Researcher: The target is a bacterial four helix bundle protein. Our antibody Fv covers a mostly helical surface where charged side chains flank a hydrophobic patch.

Target: MIKTNSQLSTVHSQLNKGPLWTKSFAFALRVVKLAKYLQEEKREFVLSKQVLRSGTAIGALVREAEHAQSKADFISKMSIALKEANETDYWLDLLHQSGYLTQESYHSIHPDMQELLKLLVAIVKTSRESLHAK

Starting antibody: VH: EVQLVQSGAEVKKPGESLKISCKGSGYNFATSWVGWVRQMPGKGLEWMGMILPVAGYTRYSPSFQGQVTISADKSITTAYLQWSSLKASDTAMYYCARLLDDFGQIGFDPWGQGTLVTVSS VL: DIVMTQTPLSSPVTLGQPASISCRSSQSLQTSDGDNYLSWLQQRPGQPPRLLIYKASTRFSGVPDRFSGSGAGTDFTLKISRVEAEDVGVYYCMQDYQRPYTFGGGTKVEIK

Co-folded model of the target and the binder:
Amino acid sequence: MIKTNSQLSTVHSQLNKGPLWTKSFAFALRVVKLAKYLQEEKREFVLSKQVLRSGTAIGALVREAEHAQSKADFISKMSIALKEANETDYWLDLLHQSGYLTQESYHSIHPDMQELLKLLVAIVKTSRESLHAK
Amino acid sequence: EVQLVQSGAEVKKPGESLKISCKGSGYNFATSWVGWVRQMPGKGLEWMGMILPVAGYTRYSPSFQGQVTISADKSITTAYLQWSSLKASDTAMYYCARLLDDFGQIGFDPWGQGTLVTVSS
Amino acid sequence: DIVMTQTPLSSPVTLGQPASISCRSSQSLQTSDGDNYLSWLQQRPGQPPRLLIYKASTRFSGVPDRFSGSGAGTDFTLKISRVEAEDVGVYYCMQDYQRPYTFGGGTKVEIK
């Protein structure tokens, strides 16, 4: 049975509003605010750019994946998003341990990072299992 | 321009439920923490907890954990404070306030006008 | 929890004279970069609180320059250089260094 492009687009659009889409965008907004804080209040201009780039790339890749050309392309984009998430977690830890983030600020954003990591790991694992099922 | 407008005063009986609201305007509501503060009659201020609407994260003071529910609806820029079963000791003025900086913890401004909750039999 | 202790509890002041309010925390509010996470709030009679000072010494937008904050670590002071009638109310210090955020007990400023 062959599904039309309209039916696939509708299903794809509904899936875009799931937890990963919503939380990756919410996280990106927080990272933008974090980068502004580091630059304006702490006058930190190197690590702040690193965390900004990696932290906002997660949501960008999630949105690219909604138009993936194949299951393999989807896994590739989600795997890159997971790499960006791990890099962002590293920058947050470094900013905390180097004294640019207070313990309160770190604990404000760290659970958001852990939730995204959990979602991305699960999606990549599930998608790889589905691809290898034959 | 930045404002928090709270719902009106409430008179309730013990055991009743209640949900009061705080509507923000003039700023990016979704990305700022909204806190709730209790002031019992003739007493000082007590931080109850706060919510970050975009992430749905709540943080409760240990004294209020399990006593109230803090929630938000970012589509209508509104935060809520809710009791499932009010007690007479919940009689107080309740303020909402915006945390100025998520990553600097630089204090709360503005504050809502307050919602007086009276719980009596 | 960080305990915040304010003194005095009441400060009757002659109009035009200075007032000084002390706030002490049970632990340092200073971060490794030197910032002190202590705010001062004013609550006029029948009104919600408003922010006066943040980061111990930075005056918030629209706050008159007769209000000044000082101190570091565990000891902080709010000064009103010349008390005006509109300054009547209760003043609170608040630490926003770590959760749960906590307030001092308040200092009532009144004209005698």

Modeller: All structures and binding effects here are computed, not measured. H: and L: mark the heavy and light chains, target residues have no prefix, and numbering is sequential along each chain.

Researcher: H:Q105 rests against E104, while L:Y37 grazes target Y37 and K42. Does H:Q105Y with L:Y37H improve binding?

Modeller: No, predicted binding is on a par, so the start stays. Neither replacement holds a steady contact, suggesting the old contacts add little here.

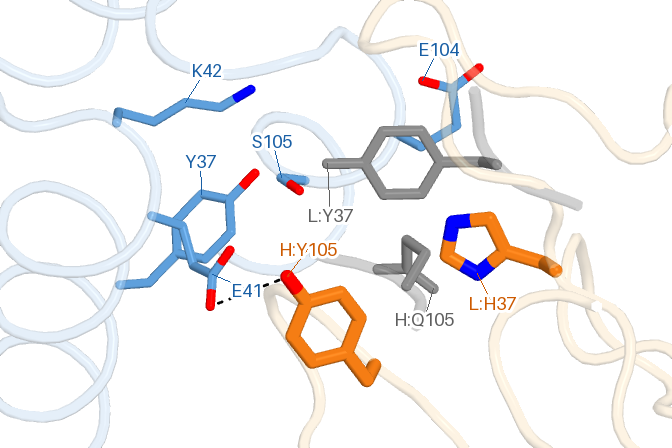
H:Q105Y and L:Y37H near target Y37, K42 and E104, with old side chains gray, new ones orange and target residues blue. These views use one predicted model apiece and draw its polar contacts as dashes; the text goes by what most predictions agree on, which may be fewer bonds.

Researcher: H:S32 hydrogen-bonds to K33, H:V54 touches A26, and H:Q105 touches E104. Are H:S32G, H:V54M and H:Q105G together an upgrade?

Modeller: No, a predicted downgrade, with no reliable placement on the target. Two glycines may loosen the loops, but no single edit can be blamed.

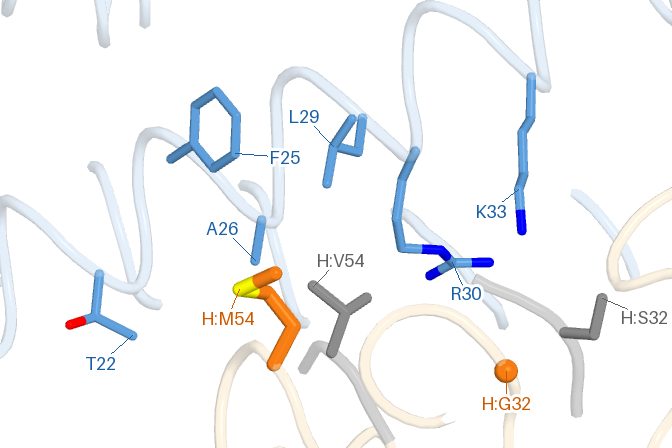
H:V54M and H:S32G near A26, L29, R30 and K33.

Researcher: H:L52 lies against R30. Is binding worse or better with H:L52R?

Modeller: Far worse, as modelled. The pose is uncertain, but a positive charge beside R30 would plausibly be repelled.

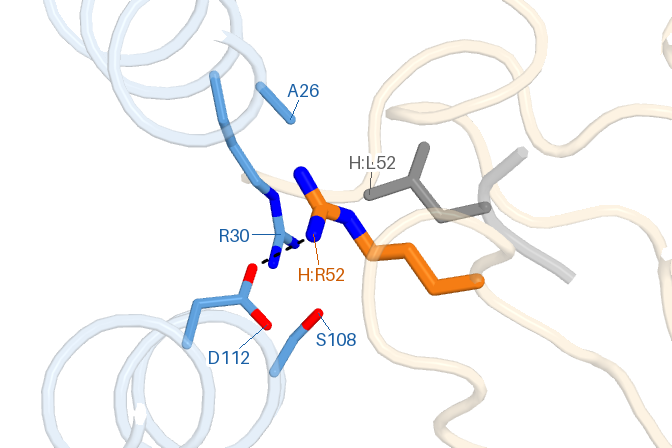
H:L52R near A26, R30, S108 and D112.

Researcher: H:W33 brushes R30 and S108. Is the H:W33Y mutant at least as good as the running best?

Modeller: No, it is predicted to fall short, and its pose is unsettled. The larger tryptophan ring may support neighbouring loops.

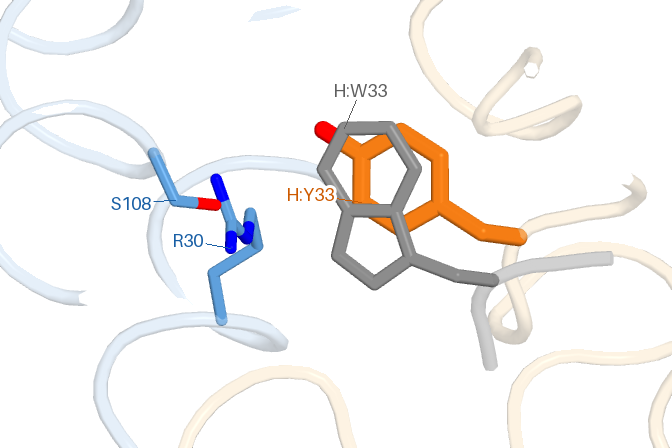
H:W33Y near R30 and S108.

Researcher: Does H:S32Y, replacing the serine bonded to K33, strengthen, weaken or preserve binding?

Modeller: Strengthens, by this estimate, making it the running best. Tyrosine only grazes K33 and loses the hydrogen bond, so the contacts don't explain the gain.

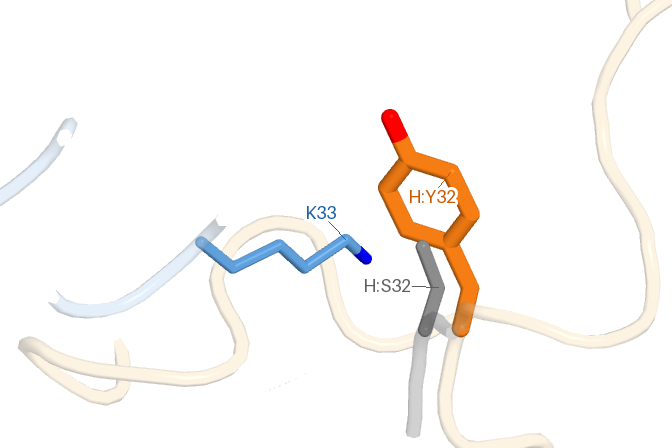
H:S32Y near K33.

Researcher: H:T31's backbone bonds to K33, H:L99 has no stable contact, and H:D102 forms a salt bridge with R30. Do H:T31I, H:L99M and H:D102E improve binding?

Modeller: Yes, predicted binding improves, and all three carry forward. H:I31 keeps the backbone bond, and H:M99 still lacks a stable contact. H:E102 bridges to R30 and hydrogen-bonds to S108, while H:Q105 gains a bond to S105. Glutamate's reach may help, though this mutant cannot separate the edits.

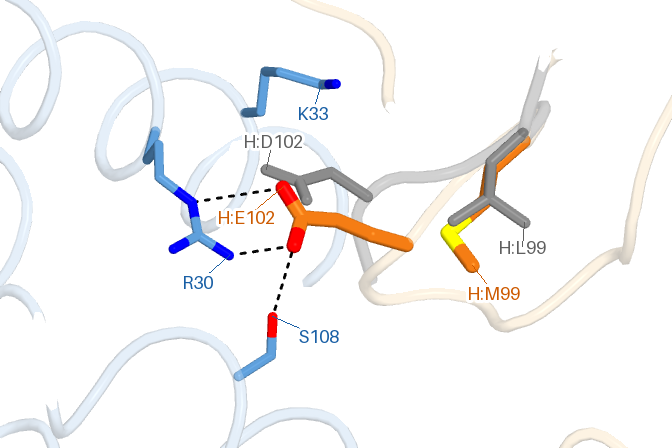
H:D102E and H:L99M near R30, K33 and S108.

Researcher: Is H:E102D alone, shortening that partner of R30 and S108, an upgrade?

Modeller: No, a large predicted downgrade. The salt bridge survives, but the S108 bond goes, as do hydrogen bonds from H:Q105 to T102 and S105 and from L:R99 to H107's backbone. H:A55 gains a backbone bond to K23. Glutamate probably reaches R30 while letting the surrounding loops sit better.

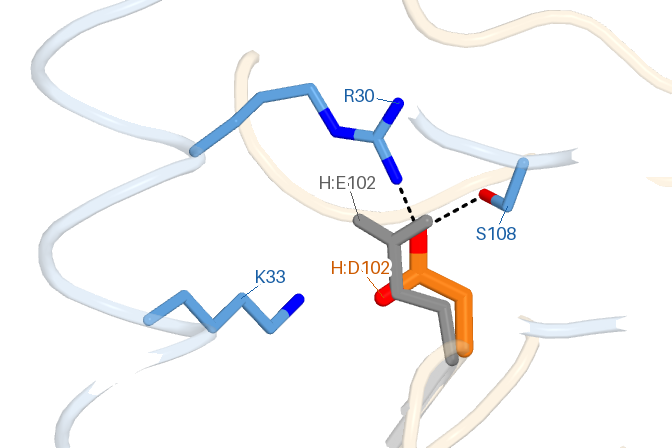
H:E102D near R30, K33 and S108.

Researcher: H:Y57 leans on D112, and L:D96 skims E104. Is binding worse or better with H:Y57T and L:D96S?

Modeller: Better, by prediction, and both join the running best. H:T57 grazes D112 and L:S96 has no lasting contact, while H:I31 gains packing against K33 and H:Q105 against T102. H:R59 loses its D112 salt bridge but also its unfavorable closeness to R30, and L:R99 loses its H107 bond. Less repulsion near E104 and R30 may explain the gain, though neither edit is isolated.

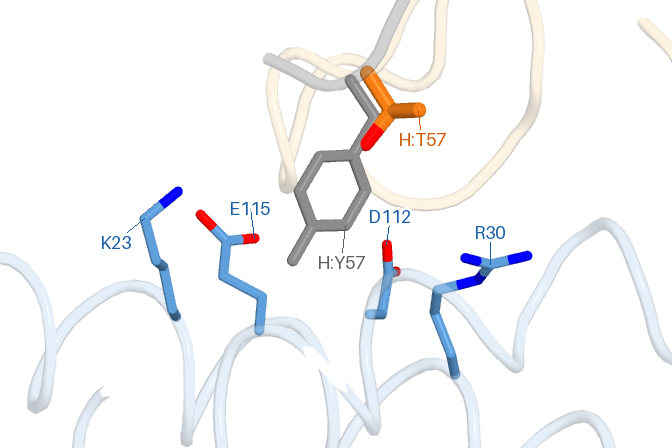
H:Y57T near K23, R30, D112 and E115.

Researcher: H:R59 bonds to S108's backbone, and H:E102 engages R30, S105 and S108. Does H:R59L with H:E102K at least match the running best?

Modeller: No, it falls far short in the prediction, with no dependable pose. Putting lysine opposite the positive R30 is the likely problem.

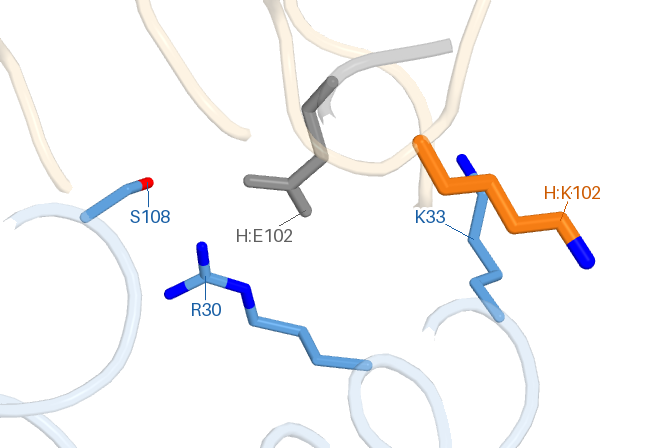
H:E102K laid onto the earlier design's pose, near R30, K33 and S108.

Researcher: H:F103 nestles among K33, L34, Y37 and I109, its backbone bonded to S105. What does H:F103G do to binding, alongside H:R59Q at the S108 contact?

Modeller: Weakens it greatly, by this estimate. The antibody sits differently, with H:Q59 against P19 and H:G103 making no steady contact. Losing the ring probably removes a hydrophobic anchor.

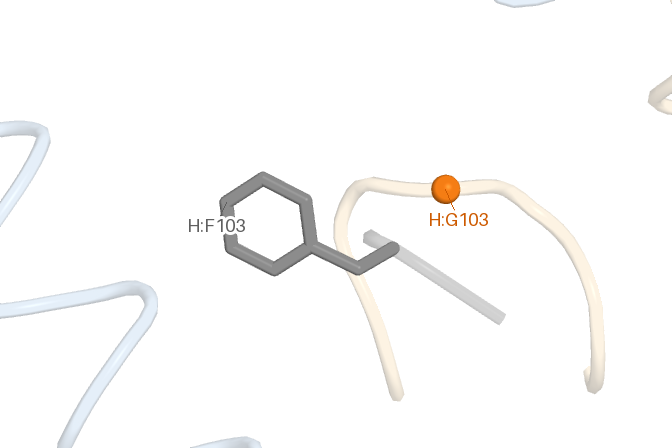
H:F103G with the old binder laid onto the new pose, and no target residue close enough to draw.

Researcher: H:Y32 grazes K33, H:Q105 contacts T102, E104 and S105, and L:R99 forms a salt bridge with E104. Do H:Y32S, H:Q105P and L:R99Q improve binding?

Modeller: No, predicted binding declines sharply. H:S32 still grazes K33, proline keeps only the E104 packing, and L:Q99 trades the salt bridge for a hydrogen bond. H:E102 loses S108, and the backbone bond to S105 shifts from H:F103 to H:G104. Weaker polar pairing may compound the loss of the favorable tyrosine.

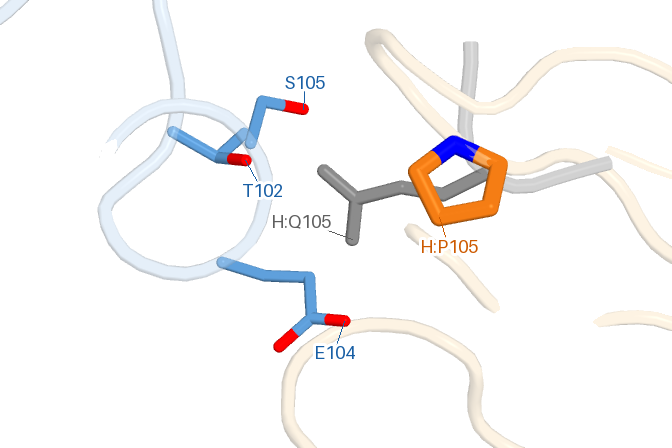
H:Q105P near T102, E104 and S105.

Researcher: Is H:R59L alone, replacing the arginine bonded to S108's backbone, an upgrade?

Modeller: No, a predicted sideways move, so arginine stays. Leucine makes no persistent contact, suggesting that the bond is dispensable and that H:E102K drives the earlier pair's decline.

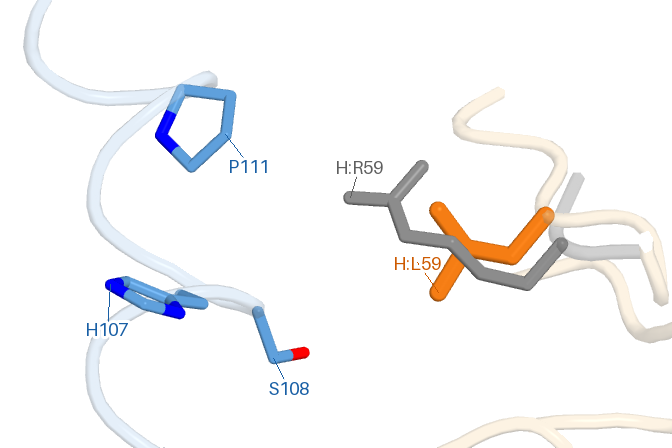
H:R59L near H107, S108 and P111.

Researcher: H:A55 brushes A26, H:E102 holds R30, S105 and S108, and L:Y101 hydrogen-bonds to E104. Is binding worse or better with H:A55V, H:E102D and L:Y101M?

Modeller: Far worse, as computed. H:V55 meets D112, but the tyrosine's bond and H:Q105's packing against E104 disappear. Aspartate is suspect given its effect alone, yet here it keeps all three partners, so a missing S108 bond cannot be the whole explanation.

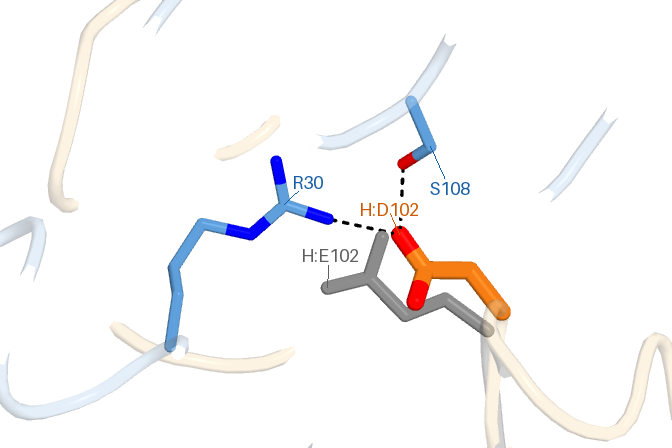
H:E102D near R30 and S108.

Researcher: H:A55 and H:G104 lightly touch A26 and Y37 respectively, while L:R99 pairs with E104. Does a mutant with H:A55L, H:G104L and L:R99T at least equal the running best?

Modeller: No, it is predicted to fall far short. H:L55 contacts K23, A26 and D112, H:L104 contacts Y37 and E41, and H:T57 bonds to D112. However, L:T99 keeps only its backbone bond to E104, and H:F103 exchanges I109 and S105 for L101. The added packing apparently cannot offset a shifted ring and a lost salt bridge.

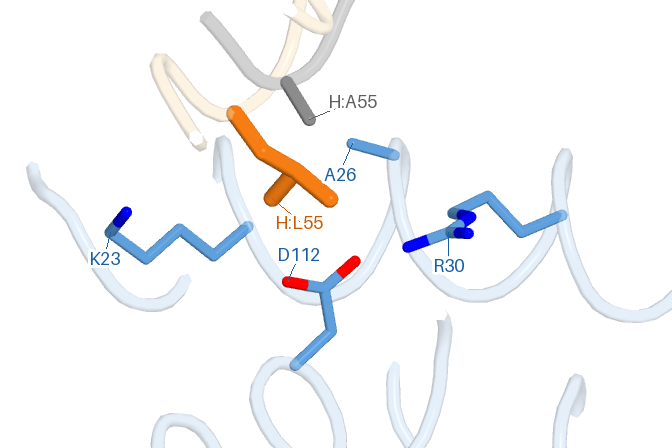
H:A55L near K23, A26, R30 and D112.

Researcher: H:Y32 skims K33, H:R59 bonds to S108, and L:Y101 bonds to E104. Do H:Y32S, H:R59M and L:Y101I strengthen, weaken or preserve binding?

Modeller: They weaken it, by this estimate. H:S32 still skims K33 and H:M59 rests on S108. L:I101 loses E104, although L:R99 gains a bond to that residue's backbone. Removing either tyrosine could account for the decline.

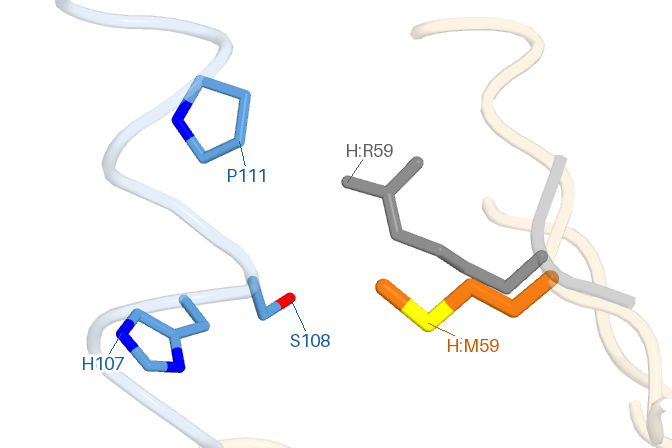
H:R59M near H107, S108 and P111.

Researcher: Which design ranks best overall?

Modeller: The one carrying H:T31I, H:S32Y, H:Y57T, H:L99M, H:D102E and L:D96S. Its interface is confidently modelled, and its predicted binding is far better than the start's.

Final antibody: VH: EVQLVQSGAEVKKPGESLKISCKGSGYNFAIYWVGWVRQMPGKGLEWMGMILPVAGTTRYSPSFQGQVTISADKSITTAYLQWSSLKASDTAMYYCARMLDEFGQIGFDPWGQGTLVTVSS VL: DIVMTQTPLSSPVTLGQPASISCRSSQSLQTSDGDNYLSWLQQRPGQPPRLLIYKASTRFSGVPDRFSGSGAGTDFTLKISRVEAEDVGVYYCMQSYQRPYTFGGGTKVEIK

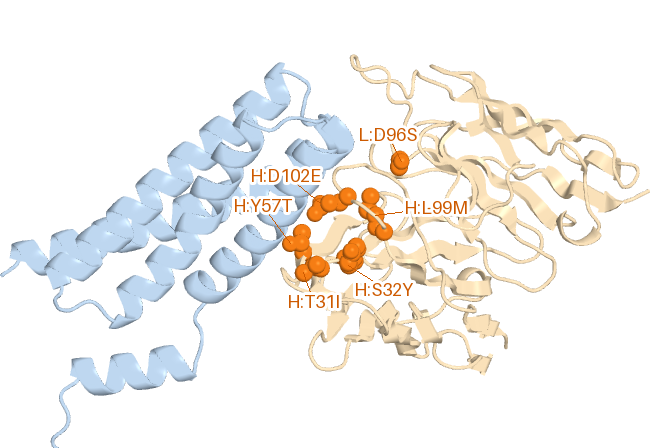
The final complex, with the target pale blue, the binder pale orange and side chains that differ from the start as orange spheres.

Researcher: What does this target want from a binder?

Modeller: The predictions favor glutamate over aspartate at H:102, facing R30, with leucine at H:52, tryptophan at H:33 and tyrosine at H:32. Single edits support each choice.

Combined edits point less directly to an aromatic H:F103 against L34, Y37 and I109, a positive L:R99 and hydrogen-bonding L:Y101 at E104, and the small, neutral pair H:T57 and L:S96. The acidic L:D33 and L:D35 pair with K42 in the model but are untested, while H:59 tolerates leucine.

The predictions argue against adding positive charge near R30, removing the H:F103 ring, or giving up E104's polar partners for extra hydrophobic bulk.